# Substitutions in an antibody against an ArsC family reductase

Target, an ArsC family reductase from Gammaproteobacteria: MILYGIKNCDTVKKARKWLEQNEHAFEFHDFRQDGLTEQQVENWAKLIGWETLFNKRSTSYRALADDVKASLNEASAIKLMTEQPTLIKRPVLERDNQIINGFKADSYQAWLNQ

Starting Fv, with heavy chain (HC) and light chain (LC) each numbered sequentially: VH: QVQLVQSGAEVKKPGSSVKVSCKASGGRSKLLLASWVRQAPGQGLEWMGWIFAIVGVANYAQKFQGRVIITADESSNTAYMELNSLKSEDTAVYYCAKQSLLFDEDNEDSGVLALDIWGQGTMVTVSS VL: DIVLTQTPLSLPVSLGDQASISCRSSQSLVNSDGNTPLHWYLQKPGQSPKLLIYKVSKRFSGVPDRFSGSGSGTDFTLKISRVEAEDLGVYFCSQLFPDQPTTFGAGTKLELK

Modelled complex:
Amino acid sequence: MILYGIKNCDTVKKARKWLEQNEHAFEFHDFRQDGLTEQQVENWAKLIGWETLFNKRSTSYRALADDVKASLNEASAIKLMTEQPTLIKRPVLERDNQIINGFKADSYQAWLNQ
Amino acid sequence: QVQLVQSGAEVKKPGSSVKVSCKASGGRSKLLLASWVRQAPGQGLEWMGWIFAIVGVANYAQKFQGRVIITADESSNTAYMELNSLKSEDTAVYYCAKQSLLFDEDNEDSGVLALDIWGQGTMVTVSS
Amino acid sequence: DIVLTQTPLSLPVSLGDQASISCRSSQSLVNSDGNTPLHWYLQKPGQSPKLLIYKVSKRFSGVPDRFSGSGSGTDFTLKISRVEAEDLGVYFCSQLFPDQPTTFGAGTKLELK
Repeated sequence: MILYGIKNCDTVKKARKWLEQNEHAFEFHDFRQDGLTEQQVENWAKLIGWETLFNKRSTSYRALADDVKASLNEASAIKLMTEQPTLIKRPVLERDNQIINGFKADSYQAWLNQ
Repeated sequence: QVQLVQSGAEVKKPGSSVKVSCKASGGRSKLLLASWVRQAPGQGLEWMGWIFAIVGVANYAQKFQGRVIITADESSNTAYMELNSLKSEDTAVYYCAKQSLLFDEDNEDSGVLALDIWGQGTMVTVSS
Repeated sequence: DIVLTQTPLSLPVSLGDQASISCRSSQSLVNSDGNTPLHWYLQKPGQSPKLLIYKVSKRFSGVPDRFSGSGSGTDFTLKISRVEAEDLGVYFCSQLFPDQPTTFGAGTKLELK
């Protein structure tokens, strides 16, 4: 099981702490240290949809011009998230070629018990 | 590390056009968002416009609307700025600059846009 | 357009001096998300501008800690605690407020007395 994110991100820290406290084994992948490829983002977008993957509520999204926001589609969003991982709704938890993104304890508990 | 490499200096006559290229190379970065900024001799910096290269959406400063065309070629990771109907007042160094989201390491949602990587500049001289 | 007014336009110094450069915006640069996209650049002679400080006070990668930025709303300051020869050049403030034309201050030339 792999947890992806940015190490110092608050929601990523919460997810790591919850997984450790509930004794789930995982590897952590840091986008800055370990990298991120366009293919990997594309694969995630295929699994959950690019709009679920994309963090439209972030200040990073709000910093973009309205014309950029209006032009977003699956292809442009995948490339933008690859170049600017802060636009990904983090963390991404991957198990058996399935993912969930963002962190809520109840959601993690339900997803991991499936 | 990404670098922006611009096309060479040009000498132009009034009424003609110039097209400057800006290629991103080195590292893994794509030139997704770019601005063009010019600097007349001994003067300050003047923003001309930006492009979102993947889709080809551009926005121009009002002063240049109708004279400037900013385009991109995604396959070559290159942006272009074309300035038409040149005047002597257009004599300047023309820079491309990468627009990036920069954020605090302790705050995941703190992104702001900045021009963090600049090309070497292209001198365009307009004289009769 | 948002106007950025820098003072002074020329700042003569001796090496080792403290230097202070002001940038005033014609309107508040605090975005609705609480962020302030106010940045500082240094352009050394014959070079392109290089990002020095972003988001009012954050040092860009590789920038020495003798550089500090401060301010809020409409008034911003760049300080150099001990000027070194490599710090000479023209300093620009800039704003990249969303959906506004990008603008720059006129520049402050930091030069030897």

All structures and binding effects described here were computed, not measured.

## 1. HC S110P and HC G111S

Pairing S110P with G111S in CDR-H3 left computed binding about level with the starting design, which remained the reference. Proline traded a backbone hydrogen bond to target T59 for packing against it. HC S111 kept the glycine's backbone bond to T59 and added a hydrogen bond to target S60, so gain and loss may have cancelled.

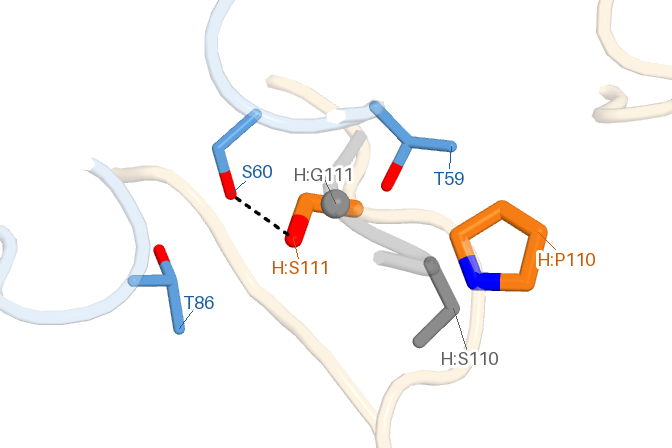
HC S110P and G111S beside target T59, S60 and T86, with old side chains gray, new ones orange and target residues blue. The close-ups each come from a single predicted structure, whose polar contacts are dashed; the description keeps to bonds found in a majority of the models.

## 2. HC V57I and LC D99N

With HC V57I in CDR-H2 and LC D99N in CDR-L3, predicted binding was stronger, and this mutant became the reference. LC D99 had hydrogen-bonded to the backbone of target D66 while sitting near its negative side chain. Asparagine kept that bond and donated another to the side chain, plausibly turning repulsion into attraction. HC I57 shifted from target D67 to S71 and may also have contributed.

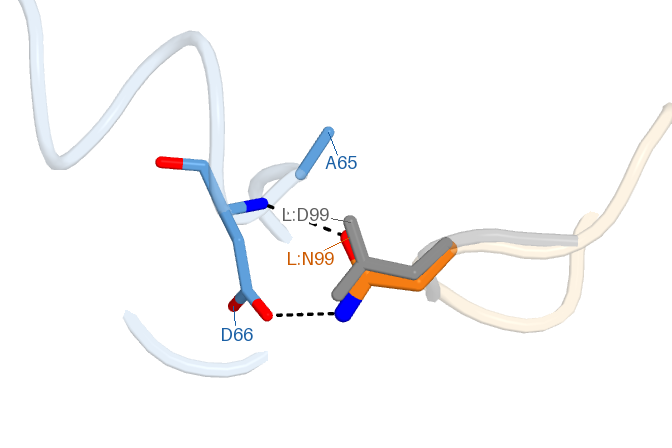
LC D99N beside target A65 and D66.

## 3. HC F52L and LC N99D

The calculation disfavored HC F52L, in CDR-H2, combined with the reversion LC N99D. Leucine still touched target V68 and L80, as phenylalanine had. Aspartate lost the bond to the target D66 side chain and brought like charges together again, making it the likelier cause, although the smaller leucine could have shared the blame.

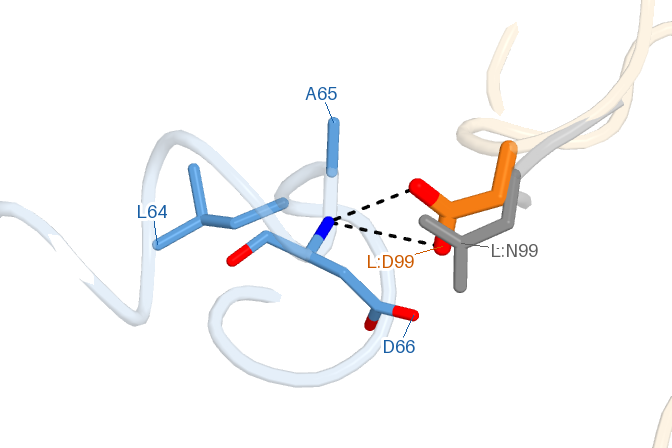
LC N99D near target L64, A65 and D66.

## 4. HC A53S, LC N35D and LC L96V

The modelled interface improved greatly with HC A53S (CDR-H2), LC N35D (CDR-L1) and LC L96V (CDR-L3), and all three entered the reference. None of the new residues held a steady target contact, and LC N35 had only grazed target T59. Elsewhere, HC F52 gained target L64 and HC I54 gained target L80. The loops may have settled differently, but direct contacts did not explain the gain.

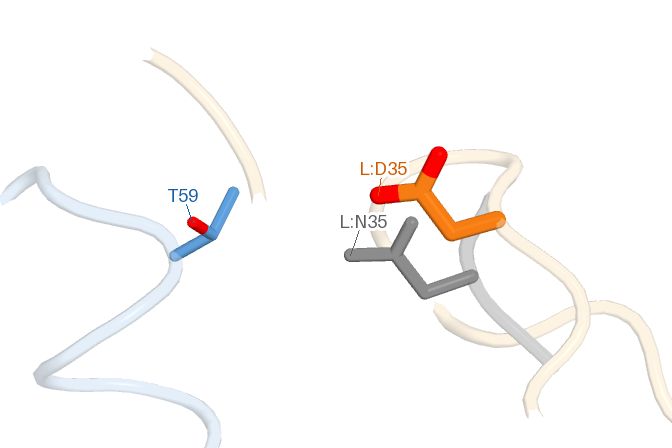
LC N35D near target T59.

## 5. HC L32T, HC I54E and HC L101N

Together, L32T (CDR-H1), I54E (CDR-H2) and L101N (CDR-H3) were predicted to be severely damaging. In the reference, HC L32 had rested on target L80 and Q84, HC I54 on target S76, K79 and L80, and HC L101 on target S60 and A63. All three hydrophobic side chains became polar, one of them charged. The mutant could not be placed reliably on the target, so the cost could not be traced to any one.

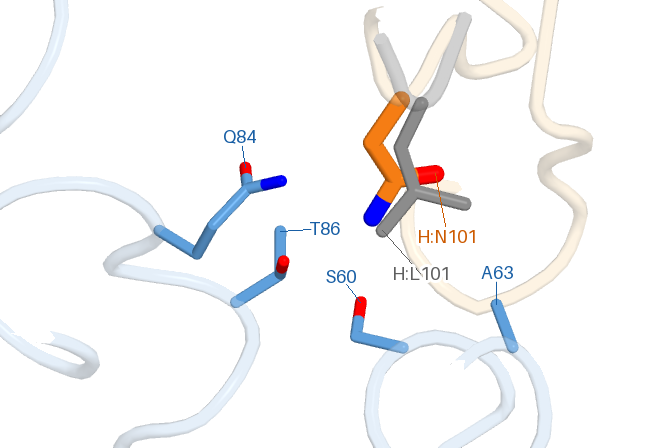
HC L101N, laid onto the earlier design's pose, near target S60, A63, Q84 and T86.

## 6. HC F52L and LC N99S

Computed binding went down sharply when HC F52L was paired with LC N99S. Phenylalanine had spanned target L64, V68 and L80, whereas leucine reached only V68. Serine kept the bond to the target D66 backbone but lost the one to its side chain. Both replacements were probably too small for their sites.

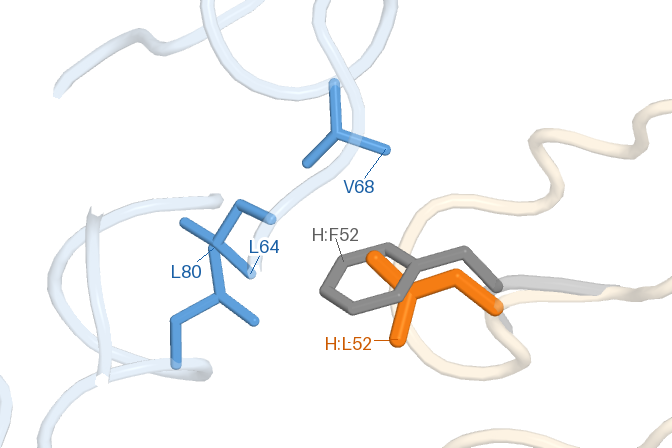
HC F52L among target L64, V68 and L80.

## 7. HC L32S, HC F52Y and HC I54S

The combination of L32S, F52Y and I54S was predicted to be tolerated, with no clear change, and the reference stayed. Tyrosine preserved the aromatic contact with target L64 and V68. All three positions lost target L80, but HC S32 lay against target E83 and HC S54 hydrogen-bonded to it, perhaps compensating. Positions 32 and 54 could therefore be polar, which suggested that mutant 5 had suffered from losing HC L101 or from placing a glutamate near target E83.

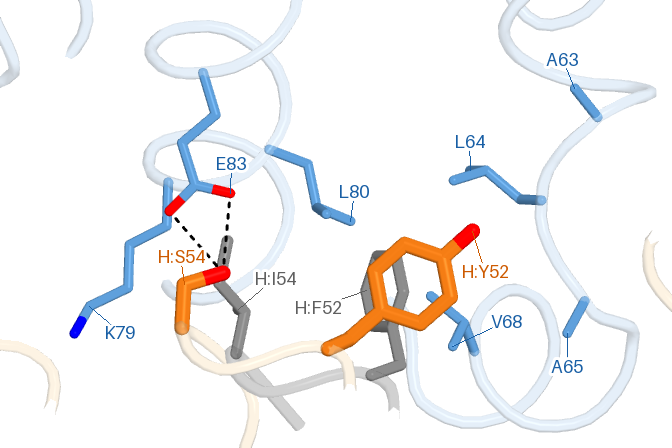
HC F52Y and I54S near target L64, V68, K79, L80 and E83.

## 8. LC P98H and LC N99G

Substituting P98H and N99G in CDR-L3 made the modelled interface deteriorate badly. Proline had sat against target A63, and asparagine had bonded to target D66. No dependable bound arrangement emerged for the mutant. Glycine has no side chain to offer D66, and introducing it while removing a proline probably loosened the loop.

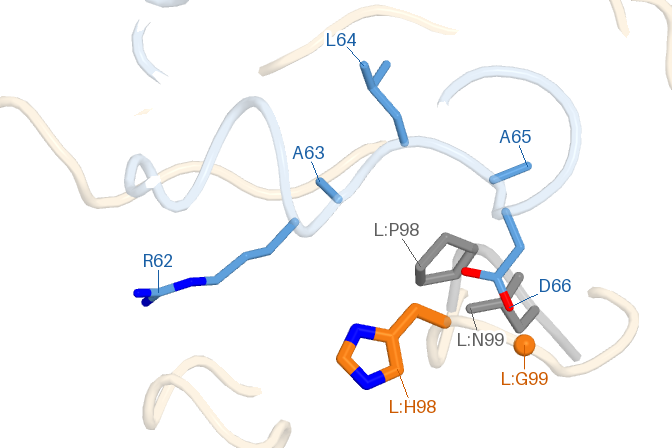
LC P98H and N99G beside target R62, A63, L64, A65 and D66.

## 9. HC L113V and LC P98V

Predicted binding was much weaker with HC L113V, in CDR-H3, and LC P98V. Both original residues had pressed against target A63. LC V98 still did, but the shorter HC V113 hardly reached it, and HC F52 lost target L64. An alanine protrudes little, so covering it may take both leucine's length and a loop held in shape by proline.

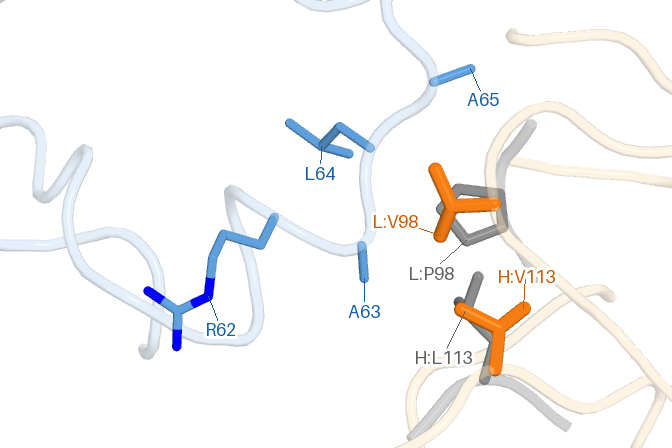
LC P98V and HC L113V around target R62, A63, L64 and A65.

## 10. HC D109Y and LC S32K

HC D109Y (CDR-H3) with LC S32K (CDR-L1) was disfavored by the calculation. Tyrosine kept the aspartate's hydrogen bonds to target D10 and T59 but lost its packing against target C9 and D10. Nearby, HC E105 and E108 lost backbone bonds to target N8, suggesting that the ring disturbed the loop. LC S32 had brushed target R62, while lysine made no steady contact.

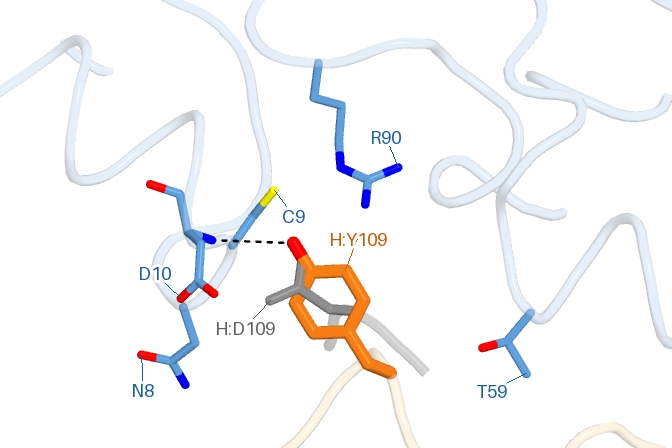
HC D109Y near target N8, C9, D10, T59 and R90.

## 11. HC D109N and HC G111S

Computed binding went down with D109N and G111S. Asparagine kept the backbone bond to target T59 but lost the contacts with target C9 and D10, while HC S111 again bonded to target S60. Since G111S had been tolerated in mutant 1, albeit in a different background, D109N was the stronger suspect. Aspartate can accept a backbone hydrogen bond more strongly than a neutral amide can.

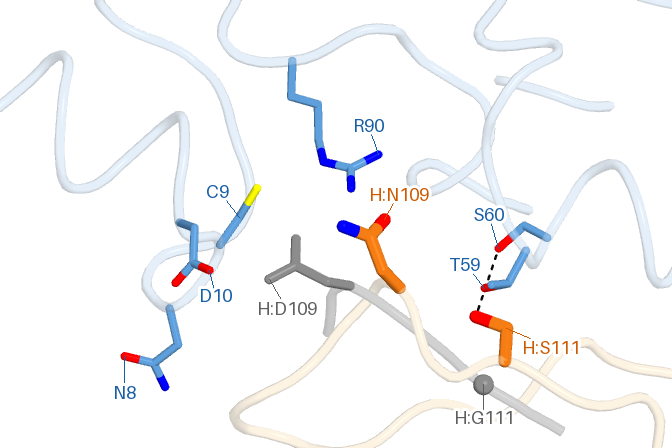
HC D109N and G111S near target C9, D10, T59 and S60.

## 12. HC L33Q and HC G56D

L33Q in CDR-H1 and G56D in CDR-H2 were predicted to be advantageous, and the mutant became the reference. Neither position had a steady target contact before or after, so contacts offered no explanation. Both adjoined interface residues and may have influenced loop shape.

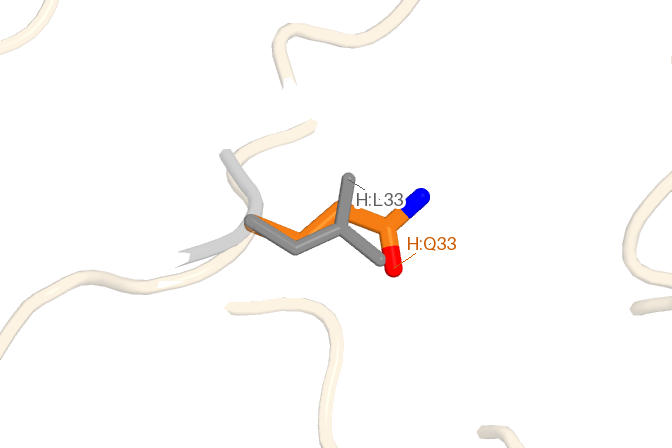
HC L33Q, with no target residue close enough to be drawn.

## 13. HC D106W and HC D109H

The modelled interface deteriorated with D106W and D109H in CDR-H3. Tryptophan leaned on target N8, which HC D106 had only skimmed. Histidine, however, lost target C9 and D10, making a backbone bond to target T59 instead. HC E108 also lost its hold on target I6, N8 and R32, and its new salt bridge to target R90 apparently did not compensate.

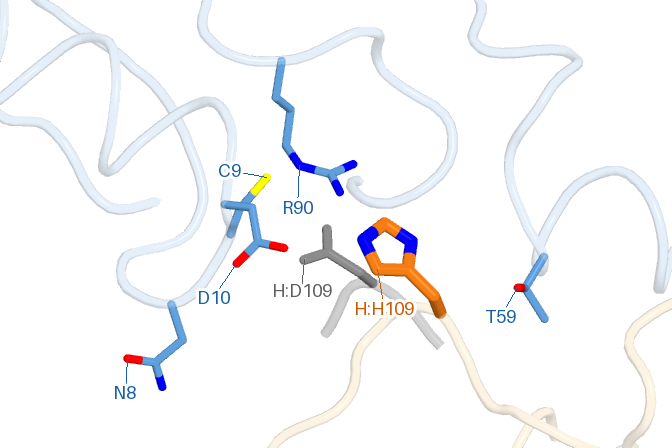
HC D109H near target N8, C9, D10, T59 and R90.

## 14. HC S29L, HC I57Y and HC D106L

For S29L (CDR-H1), I57Y and D106L, predicted binding was weaker. Tyrosine kept the isoleucine's contacts with target D67 and V68 and added a hydrogen bond to D67. HC L29 lost the serine's faint contact with target E83, and HC L106 remained marginal to target N8 and K13. Indirect losses, of HC L32 on target L80 and of HC D109 packing on target D10, may have outweighed the new bond.

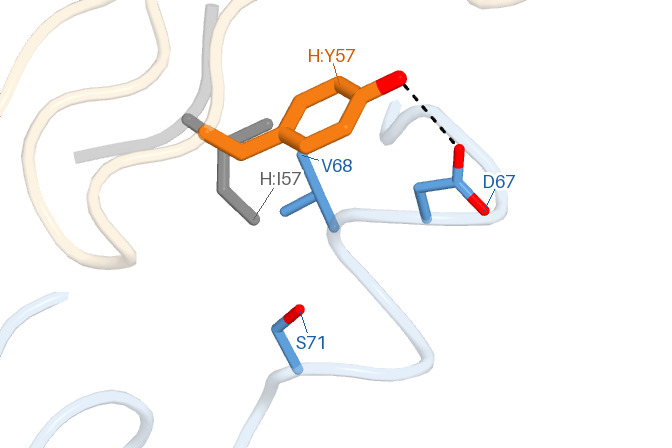
HC I57Y beside target D67, V68 and S71.

## 15. HC S29K, HC D109T and LC P98W

The calculation strongly disfavored HC S29K, HC D109T and LC P98W together. Lysine reached target E83 and the backbone of target T82, and tryptophan extended beyond target A63 to R62 and L64. Threonine, though, kept target C9 but lost D10, while HC W50 lost target V68 and LC D33 lost target T59. The bulky tryptophan may have displaced its neighbors, but its effect was not isolated.

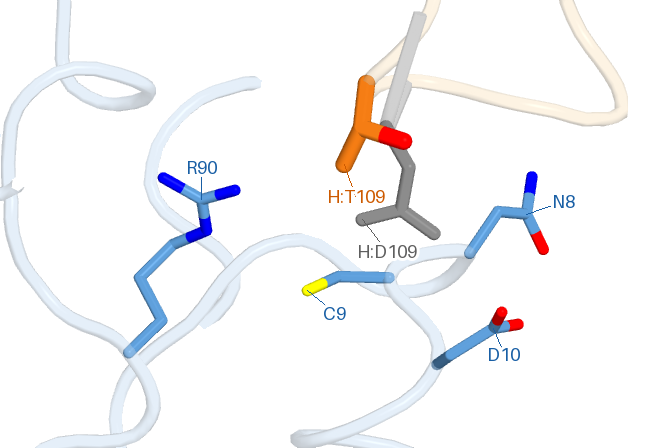
HC D109T near target N8, C9, D10 and R90.

## The best design and what the target wants

Mutant 12 was the best design, with a confidently modelled interface and much stronger predicted binding than the start. It carried HC L33Q, A53S, G56D and V57I, and LC N35D, L96V and D99N.

Final sequence: VH: QVQLVQSGAEVKKPGSSVKVSCKASGGRSKLLQASWVRQAPGQGLEWMGWIFSIVDIANYAQKFQGRVIITADESSNTAYMELNSLKSEDTAVYYCAKQSLLFDEDNEDSGVLALDIWGQGTMVTVSS VL: DIVLTQTPLSLPVSLGDQASISCRSSQSLVNSDGDTPLHWYLQKPGQSPKLLIYKVSKRFSGVPDRFSGSGSGTDFTLKISRVEAEDLGVYFCSQVFPNQPTTFGAGTKLELK

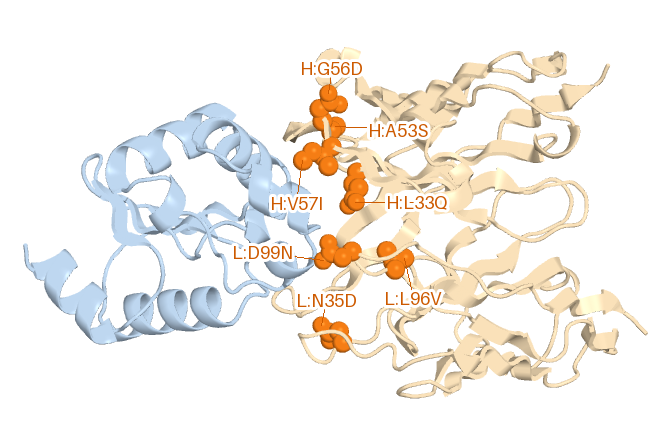
The final complex, with the target pale blue, the binder pale orange and side chains that differ from the start as orange spheres.

The predictions favored hydrophobic cover over target A63 to V68 and L80: an aromatic ring at HC 52, leucine at HC 113 and proline at LC 98, supported by HC W50, I57 and L101. At LC 99 they favored asparagine, a neutral donor able to reach both the backbone and side chain of target D66. At HC 109 they favored aspartate, despite the nearby charge of target D10, since every mutant replacing it fared worse. The final model also paired HC E108, HC E74 and LC D33 with target R32, K79 and R62, respectively, though these salt bridges were never tested directly.

Because substitutions always came in groups, these preferences were inferences. The predictions argued against an acid facing target D66, smaller side chains at HC 52 or 113, replacing LC P98, and making HC 32, 54 and 101 polar all at once. Extra contacts alone did not ensure better computed binding, whereas substitutions just outside the interface twice improved it.